# Sequence variants of a minibinder against a DUF2808 protein

The target was a DUF2808 domain-containing protein from Cyanobacteriota: MEDSVVRPLVKKASIGLLATGMAIASAIGFHLAPLRAQTTPGLTIFGGPENALDYTIDFNKPYSTNARYYLEVDGDRLVRDVISMEIAYPAEFVERLGRFDVDAIELREGDYRGRGEIPVADIIWDQENHVLEIYPEEPIPAGQNFVIVLSDVRNPRRFAIHYFNLSLMFQGGVIDQYVGTWPLEVAAE

The starting design was a 63-residue minibinder: SPNIPLRTLRKMARELIFDARAAGLSTEELFAAGERVMRRQSEDDRREFLKILDRMARRTHFQ

The two are predicted to dock like this:
């Protein structure tokens, strides 16, 4: 792929495709890794308040080893069903000794007080690229508020605002879409 | 080593799984589709993709 390594968008075969595998193979023409990130805006310049996502952090002392981050995702940002998500955190978070426990990451329906569980198929912490990848078992429906819960986080040693960027991959899409940023006041207690 | 980033392969596998399920494909047909999706890619990329597809299909309870 090319194209892909991305794929440039190739013509897709239309519906009528009986075997989905054949449709996928011919229509996707995906290529690979995205060629150029088009403009990747810095949050502070392009984000503005309207891109800020809500959050709550419990046990938020410096160097706490049981911090719990509730990272809310407003359903209005879910234009289609969501098949995966990524959180890109700043390198400074781990350079200041912050640490995630991927076994303690879960998804819940609703807002920070929500109790409905969203089953997760896989969670991958890509430490080289400073990304958490989260794969729900089922697509999360368009419009559904949900929360990413990170339990047993080790907070960094000092207070700082860490911008955690959320990108979603929507079903039927070929690349991740940036949907918002949590400006986390970490280690603020 | 594969040339395609692993996270790209994971996302391709996710889309294939959910499209195949919507079309009612069997597990065997899913893997045949995975072979076709990767037909123009290196052997290493194809092999890695099929490993990822197998893992993700199990974790989503494809069958």
């Amino acid at each position: 792929m090319e194209d892909s390594v991305v794929r440039p968008l190739v013509k897709k075969a239309s519906i009528g495709l009986l075997a989905t595998g054949m449709a996928i193979a011919s229509a996707i023409g995906f290529h690979l890794a995205p060629l150029r990130a088009q403009t990747t805006p810095g949050l502070t310049i392009f984000g503005g308040p309207e891109n800020a996502l809500d959050y709550t952090i419990d046990f938020n002392k410096p160097y706490s080893t049981n911090a719990r981050y509730y990272l809310e995702v407003d359903g209005d940002r879910l234009v289609r069903d969501v098949i995966s998500m990524e959180i890109a955190y700043p390198a400074e978070f781990v350079e200041r000794l912050g640490r995630f426990d991927v076994d303690a990451i879960e998804l819940r329906e609703g807002d920070y007080r929500g109790r409905g569980e969203i089953p997760v198929a896989d969670i991958i912490w890509d430490q080289e690229n400073h990304v958490l990848e989260i794969y729900p078992e089922e697509p999360i429906p368009a419009g559904q508020n949900f929360v990413i819960v990170l339990s047993d986080v080790r907070n960094p040693r000092r207070f700082a605002i860490h911008y955690f960027n959320l990108s979603l991959m929507f079903q039927g899409g070929v690349i991740d879409q940036y949907v918002g940023t949590w400006p986390l006041e970490v280690a603020a207690e | 080593s594969p040339n395609i980033p692993l996270r790209t392969l994971r996302k391709m596998a996710r889309e294939l799984i959910f499209d195949a399920r919507a079309a009612g494909l069997s597990t065997e047909e899913l893997f045949a589709a995975g072979e076709r999706v990767m037909r123009r890619q290196s052997e290493d990329d194809r092999r890695e993709f099929l490993k990822i597809l197998d893992r993700m299909a199990r974790r989503t309870h494809f069958q």

The site on the target had two parts. Its strands and neighboring loops presented the nonpolar surfaces of Ile83, Ile124, Tyr135, Pro139 and Met169 among the acidic Glu86, Asp122, Glu133, Glu138 and Asp176, while a largely hydrophobic helix ran through Gly21 and Ile24. The binder's first helix reached both parts, its second lay against the target helix, and its third met the strands near target Asp122.

All structures here were computer models, and the binding outcomes were predicted from them, not measured. Each mutant was made from, and compared with, the best design up to that point, called the template.

Mutant 1. With glutamine in place of Arg10 and arginine in place of Lys11, both in helix 1, the design was expected to be a much weaker binder. Arg10 had rested against target Ile124 and Tyr135 and formed a salt bridge with Glu133, while binder Lys11 had paired with target Glu86 and Asp176 beside Met169. The mutant could not be placed reliably on the target. Neutral glutamine cannot keep a salt bridge, and arginine is bulkier than lysine, so either mutation might have been responsible.

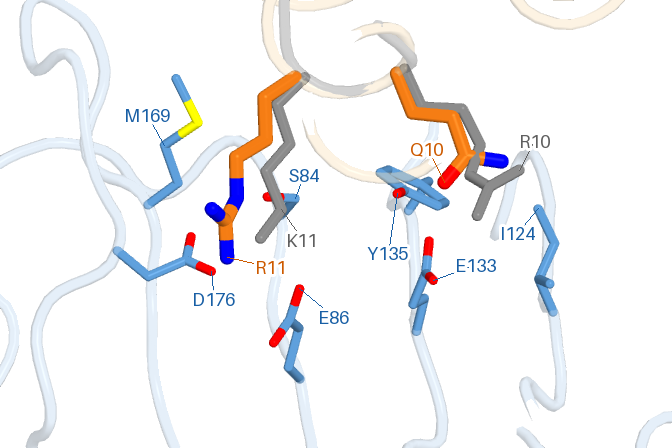
Glutamine in place of Arg10 and arginine in place of Lys11, overlaid on the template's pose, with old side chains gray, new ones orange, and target residues such as Glu86, Glu133 and Tyr135 blue. Here and below, any dashes link polar atoms that lie close in one sampled model; the text goes by what most predictions agree on, which may be fewer bonds.

Mutant 2. Arginine in place of Lys11 was combined with isoleucine in place of Leu25, in a binder loop, and the predicted effect was strongly negative. Leu25 had only grazed target Gly21, whereas binder Lys11 had been closely engaged. No dependable binding arrangement emerged. The shared arginine suggested that positive charge alone was not enough at position 11, although that mutation was never made by itself.

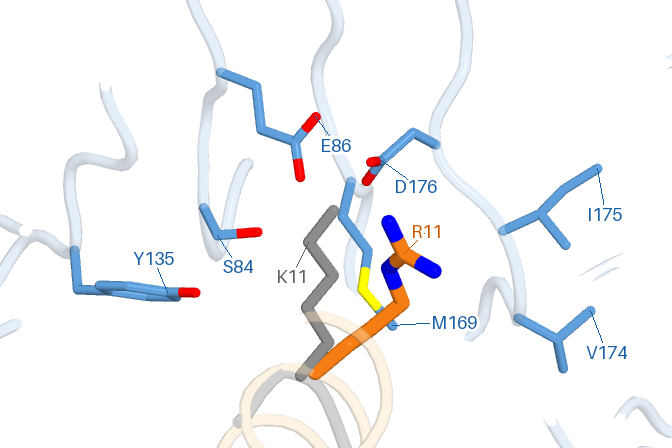
Arginine in place of Lys11, overlaid on the template's pose near target Glu86, Met169 and Asp176.

Mutant 3. Isoleucine in place of Arg59, in helix 3, was expected to give a weaker binder. The arginine had lain against target Ala121 and Asp122, hydrogen bonding to the backbone of the former and forming a salt bridge with the latter. The mutant's own contacts were uncertain, but an isoleucine side chain can make neither polar interaction, which probably explained the loss.

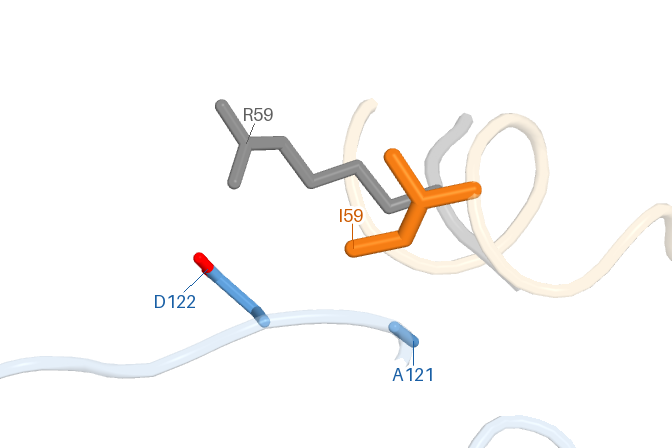
Isoleucine in place of Arg59, beside target Ala121 and Asp122.

Mutant 4. Histidine in place of Phe18, in helix 1, had a large negative predicted effect. The phenyl ring had nestled against target Ile83, Glu138 and Pro139, and without it the model gave no trustworthy placement. Histidine is also aromatic but is smaller and more polar, so this single mutation suggested that the patch favored a hydrophobic ring.

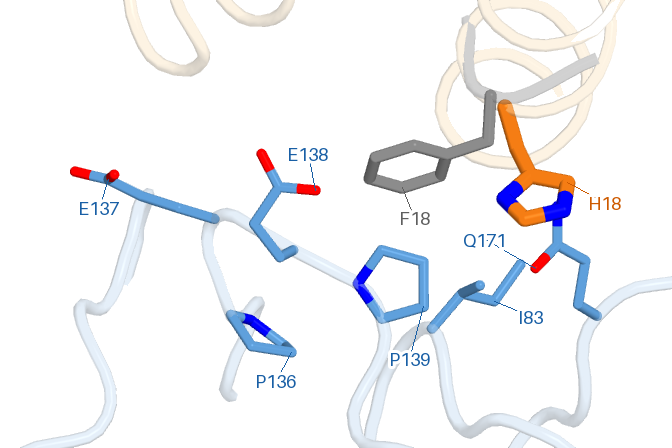
Histidine in place of Phe18, overlaid on the template's pose near target Ile83, Glu138 and Pro139.

Mutant 5. Helix 1 received proline in place of Leu16 and aspartate in place of Phe18, and much weaker binding was predicted. Leu16 had touched target Ile24, and Phe18 had covered the patch around target Ile83. The new contacts could not be established. Both mutations were plausible causes, since proline disrupts a helix and aspartate would bring negative charge close to target Glu138.

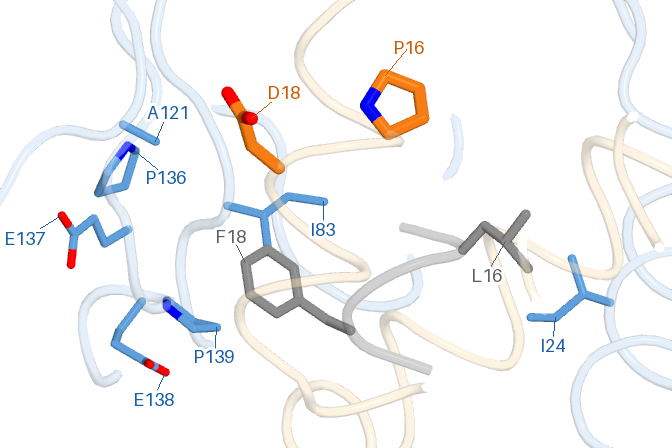
Proline in place of Leu16 and aspartate in place of Phe18, overlaid on the template's pose near target Ile24, Ile83 and Glu138.

Mutant 6. Phenylalanine in place of Leu16, together with valine in place of Met56 in helix 3, was expected to make a far weaker binder. The original side chains had met target Ile24 and Tyr135, respectively, and the mutant's position was unresolved. Both replacements were hydrophobic, so shape may have mattered: the ring could have crowded the target helix, or the shorter valine could have fallen short of the tyrosine.

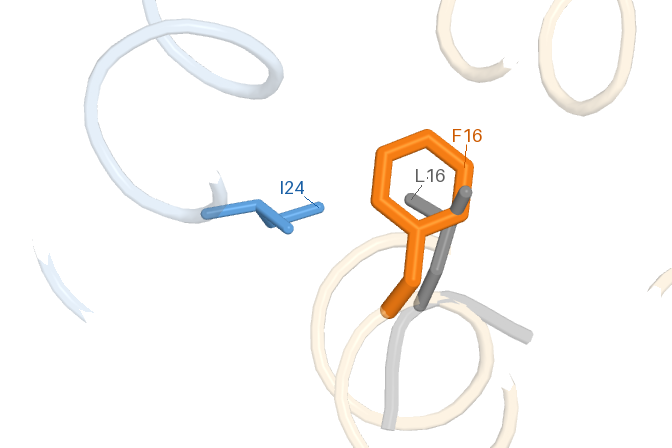
Phenylalanine in place of Leu16, next to target Ile24.

Mutant 7. For tyrosine in place of Lys11 and glutamine in place of Val37, in helix 2, the predicted effect was strongly negative. Tyrosine put a bulky neutral ring where lysine had paired with target Glu86 and Asp176, and glutamine put a polar group where valine had met target Ala25. With no reliable model of the complex, the two possible costs could not be separated.

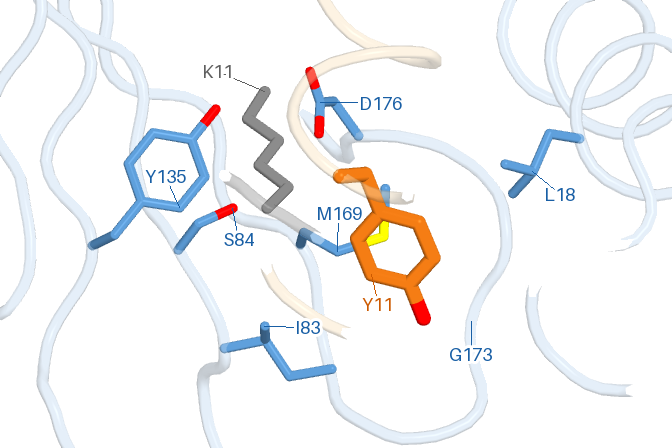
Tyrosine in place of Lys11, among target Tyr135, Met169 and Asp176.

Mutant 8. A design with aspartate in place of Ser26, in the loop between helices 1 and 2, was expected to be a weaker binder. The serine had made no consistent contact with the target, and the mutant's placement was uncertain, so the contacts did not explain the result.

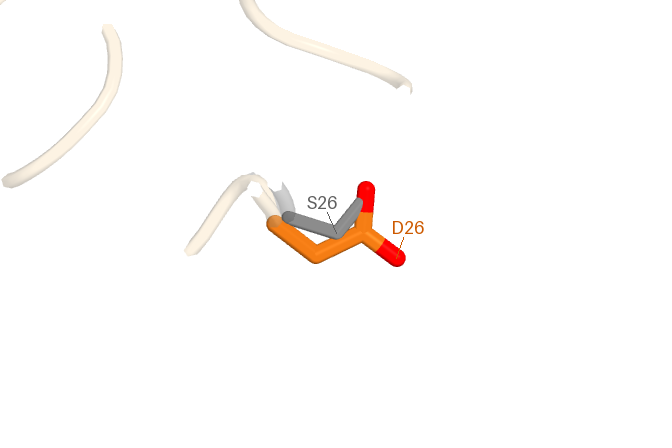
Aspartate in place of Ser26, overlaid on the template's pose, with no target residue near enough to be drawn.

Mutant 9. Methionine in place of Lys11 came with isoleucine in place of Arg39, in the loop after helix 2, and predicted binding fell sharply. Arg39 had had no lasting partner on the target. Methionine kept much of lysine's length but lacked the charge to pair with target Glu86 and Asp176. The complex could not be modeled with confidence, and either mutation may have contributed.

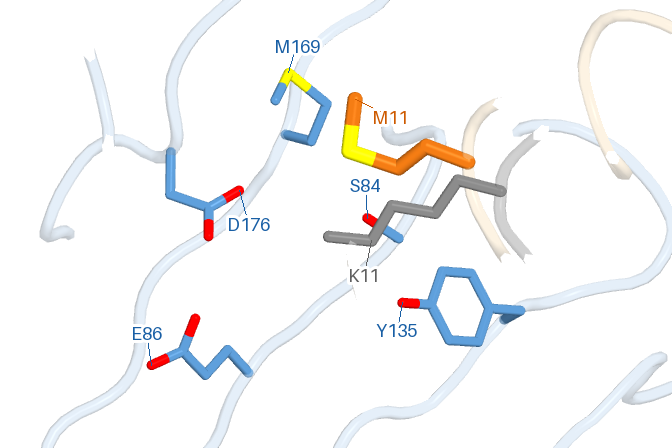
Methionine in place of Lys11, near target Glu86, Met169 and Asp176.

Mutant 10. Glutamate in place of Arg36, in helix 2, was expected to give a stronger binder. The arginine had leaned on target Met22, while the glutamate made no persistent contact, so the interface offered no clear explanation. The charge reversal may have acted within the binder itself. This mutant became the template.

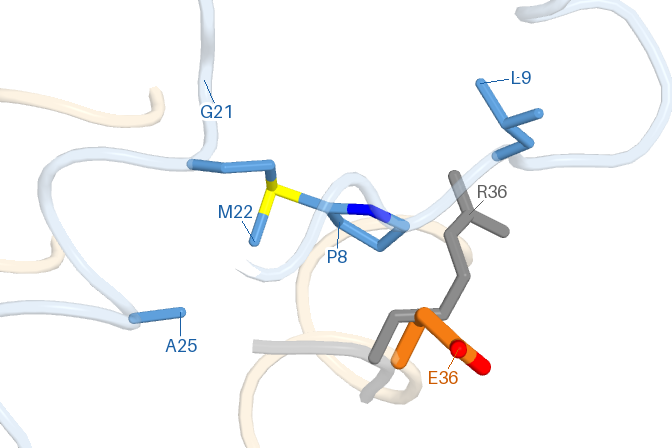
Glutamate in place of Arg36, near target Gly21, Met22 and Ala25.

Mutant 11. With glutamine in place of Phe18 and asparagine in place of Glu36, the predicted effect was strongly negative. In this template Phe18 had lain on target Ile83 and Pro139, and binder Glu36 had had no regular target partner. The mutant found no convincing placement. Loss of the hydrophobic ring was a likely cause, consistent with mutant 4, though giving up the glutamate may have added to it.

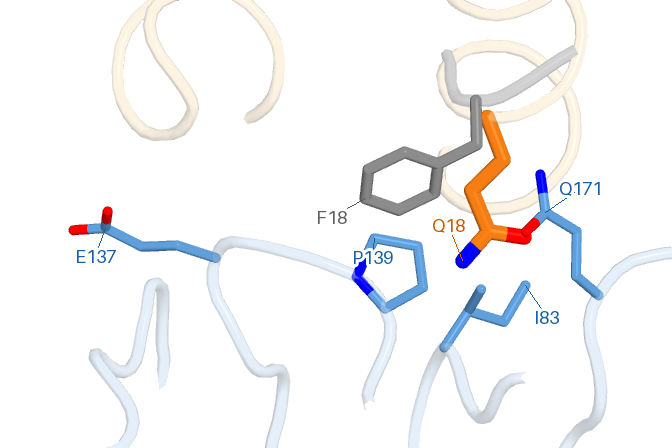
Glutamine in place of Phe18, overlaid on the template's pose near target Ile83 and Pro139.

Mutant 12. Helix 1 received methionine in place of Arg14 and lysine in place of Arg21, and the result was expected to be a much stronger binder. Met14 kept the contact with target Tyr135 but gave up arginine's hydrogen bonds to the backbone of target Ile83 and Pro136. Binder Lys21 preserved the salt bridge with target Glu138. The binder shifted, bringing its Phe18 against target Glu137 and Glu138 and letting its His61 hydrogen bond to Glu137, while its Arg7 and Val37 lost their packing against target Glu133 and Ala25, respectively. A flexible nonpolar side chain may have suited the surface around the tyrosine better, but neither mutation was tested alone. Both were carried forward.

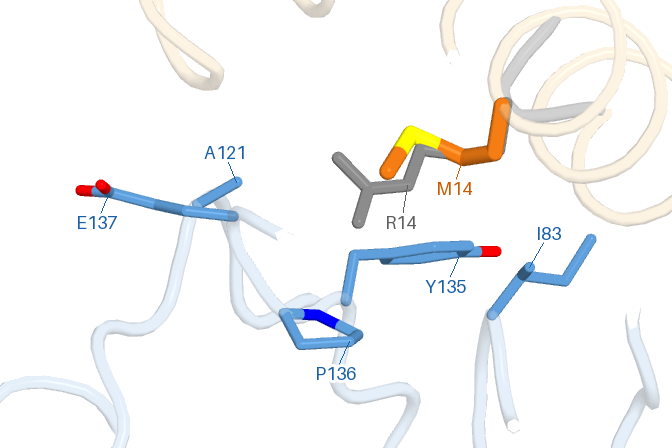
Methionine in place of Arg14, near target Ile83, Tyr135 and Pro136.

Mutant 13. Glutamine in place of Phe18, now paired with tryptophan in place of Glu28 in helix 2, had a large negative predicted effect. Gln18 still touched target Ile83 and Pro139 and made hydrogen bonds involving backbone atoms with Glu137 and Gln171, but it lacked the ring's packing against Glu137 and Glu138. Binder Trp28 reached target Leu18, whereas the glutamate had had no steady partner. The binder moved, gaining contacts with target Ile28 and Ile83 and losing the one between its Met56 and target Asp122. The new interactions apparently could not replace the phenyl ring, although the tryptophan may also have been costly.

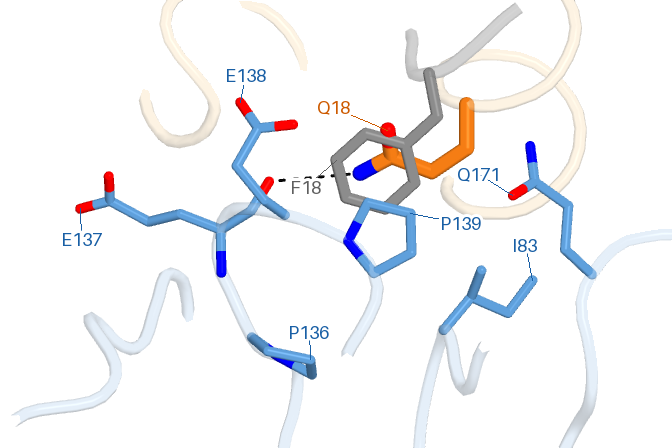
Glutamine in place of Phe18, among target Ile83, Glu137, Pro139 and Gln171.

Mutant 14. Glycine in place of Lys11 had a positive predicted effect. The lysine's salt bridges with target Glu86 and Asp176 disappeared, and glycine only brushed target Ile83, Tyr135, Met169 and Val174. As the binder resettled, its Arg7 gained hydrogen bonds to target Ser84 and Tyr135 and contact with Glu133, while its Glu15 left target Ile83. Removing the side chain may have made room for this arrangement, which arginine, tyrosine and methionine would not have done, though those were tried on an earlier template and alongside other mutations. Gly11 was kept in the template.

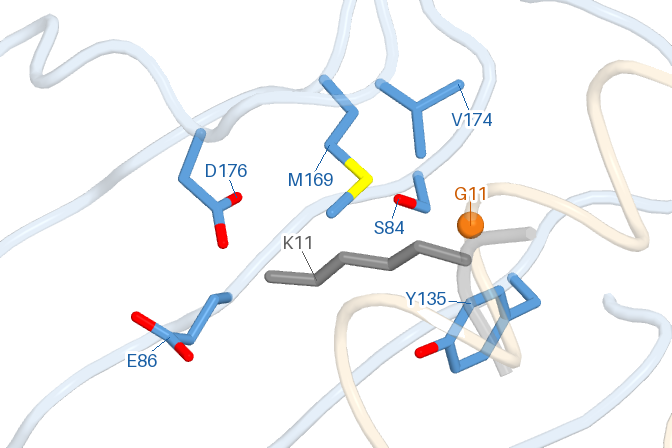
Glycine in place of Lys11, near target Glu86, Tyr135, Met169 and Asp176.

Mutant 15. Isoleucine in place of Leu16 left predicted binding about the same. Leucine had contacted target Thr20, and isoleucine met Ile24 on the same target helix. Binder Glu15 exchanged target Val174 for Ile83, Gly172 and a hydrogen bond to the Gly173 backbone, while binder Asp19 lost its hydrogen bond to target Gln171. Gains and losses seemed to balance, and the template kept Leu16.

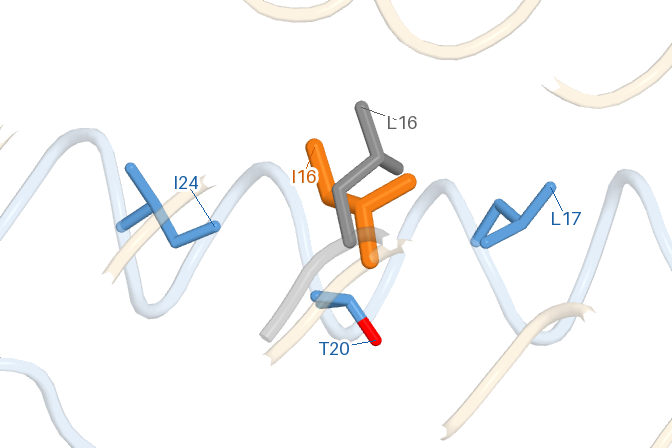
Isoleucine in place of Leu16, beside target Leu17, Thr20 and Ile24.

The best design overall was mutant 14, which was expected to be a much stronger binder than the start and had a confidently modeled interface. It carried glycine in place of Lys11, methionine in place of Arg14, lysine in place of Arg21 and glutamate in place of Arg36.

Its sequence was: SPNIPLRTLRGMAMELIFDAKAAGLSTEELFAAGEEVMRRQSEDDRREFLKILDRMARRTHFQ

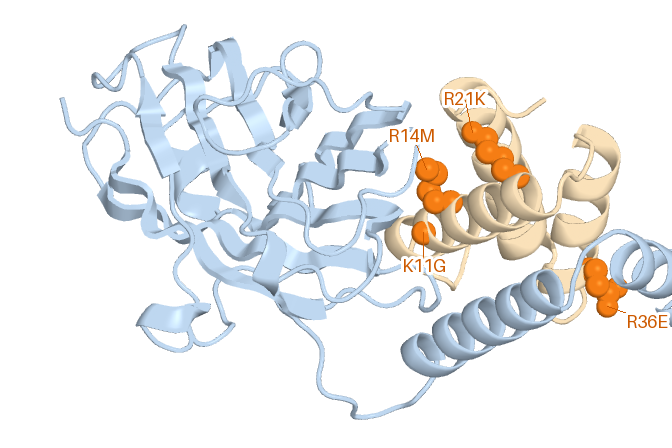
The final complex, with the target pale blue, the binder pale orange and the side chains that differ from the start as orange spheres.

For this target, the predictions favored a hydrophobic center bordered by positive charge. Binder Phe18 covered target Ile83 and Pro139, and binder Met14 and Met56 lay against target Tyr135. Around them, basic binder residues met target acids: Arg7 with Glu86 and Asp176, Arg10 with Glu133, Lys21 with Glu138, and Arg55 and Arg59 with Asp122. Nonpolar side chains at binder positions 4, 12, 16 and 37 lined the target helix, with leucine or isoleucine serving about equally at 16. Single mutations gave the most direct support for binder Phe18, Arg59, Ser26, Gly11 and Glu36. The choices to avoid were polar residues at 18, isoleucine at 59 and aspartate at 26 and, less certainly because they came in pairs, bulky replacements at 11 and proline or phenylalanine at 16.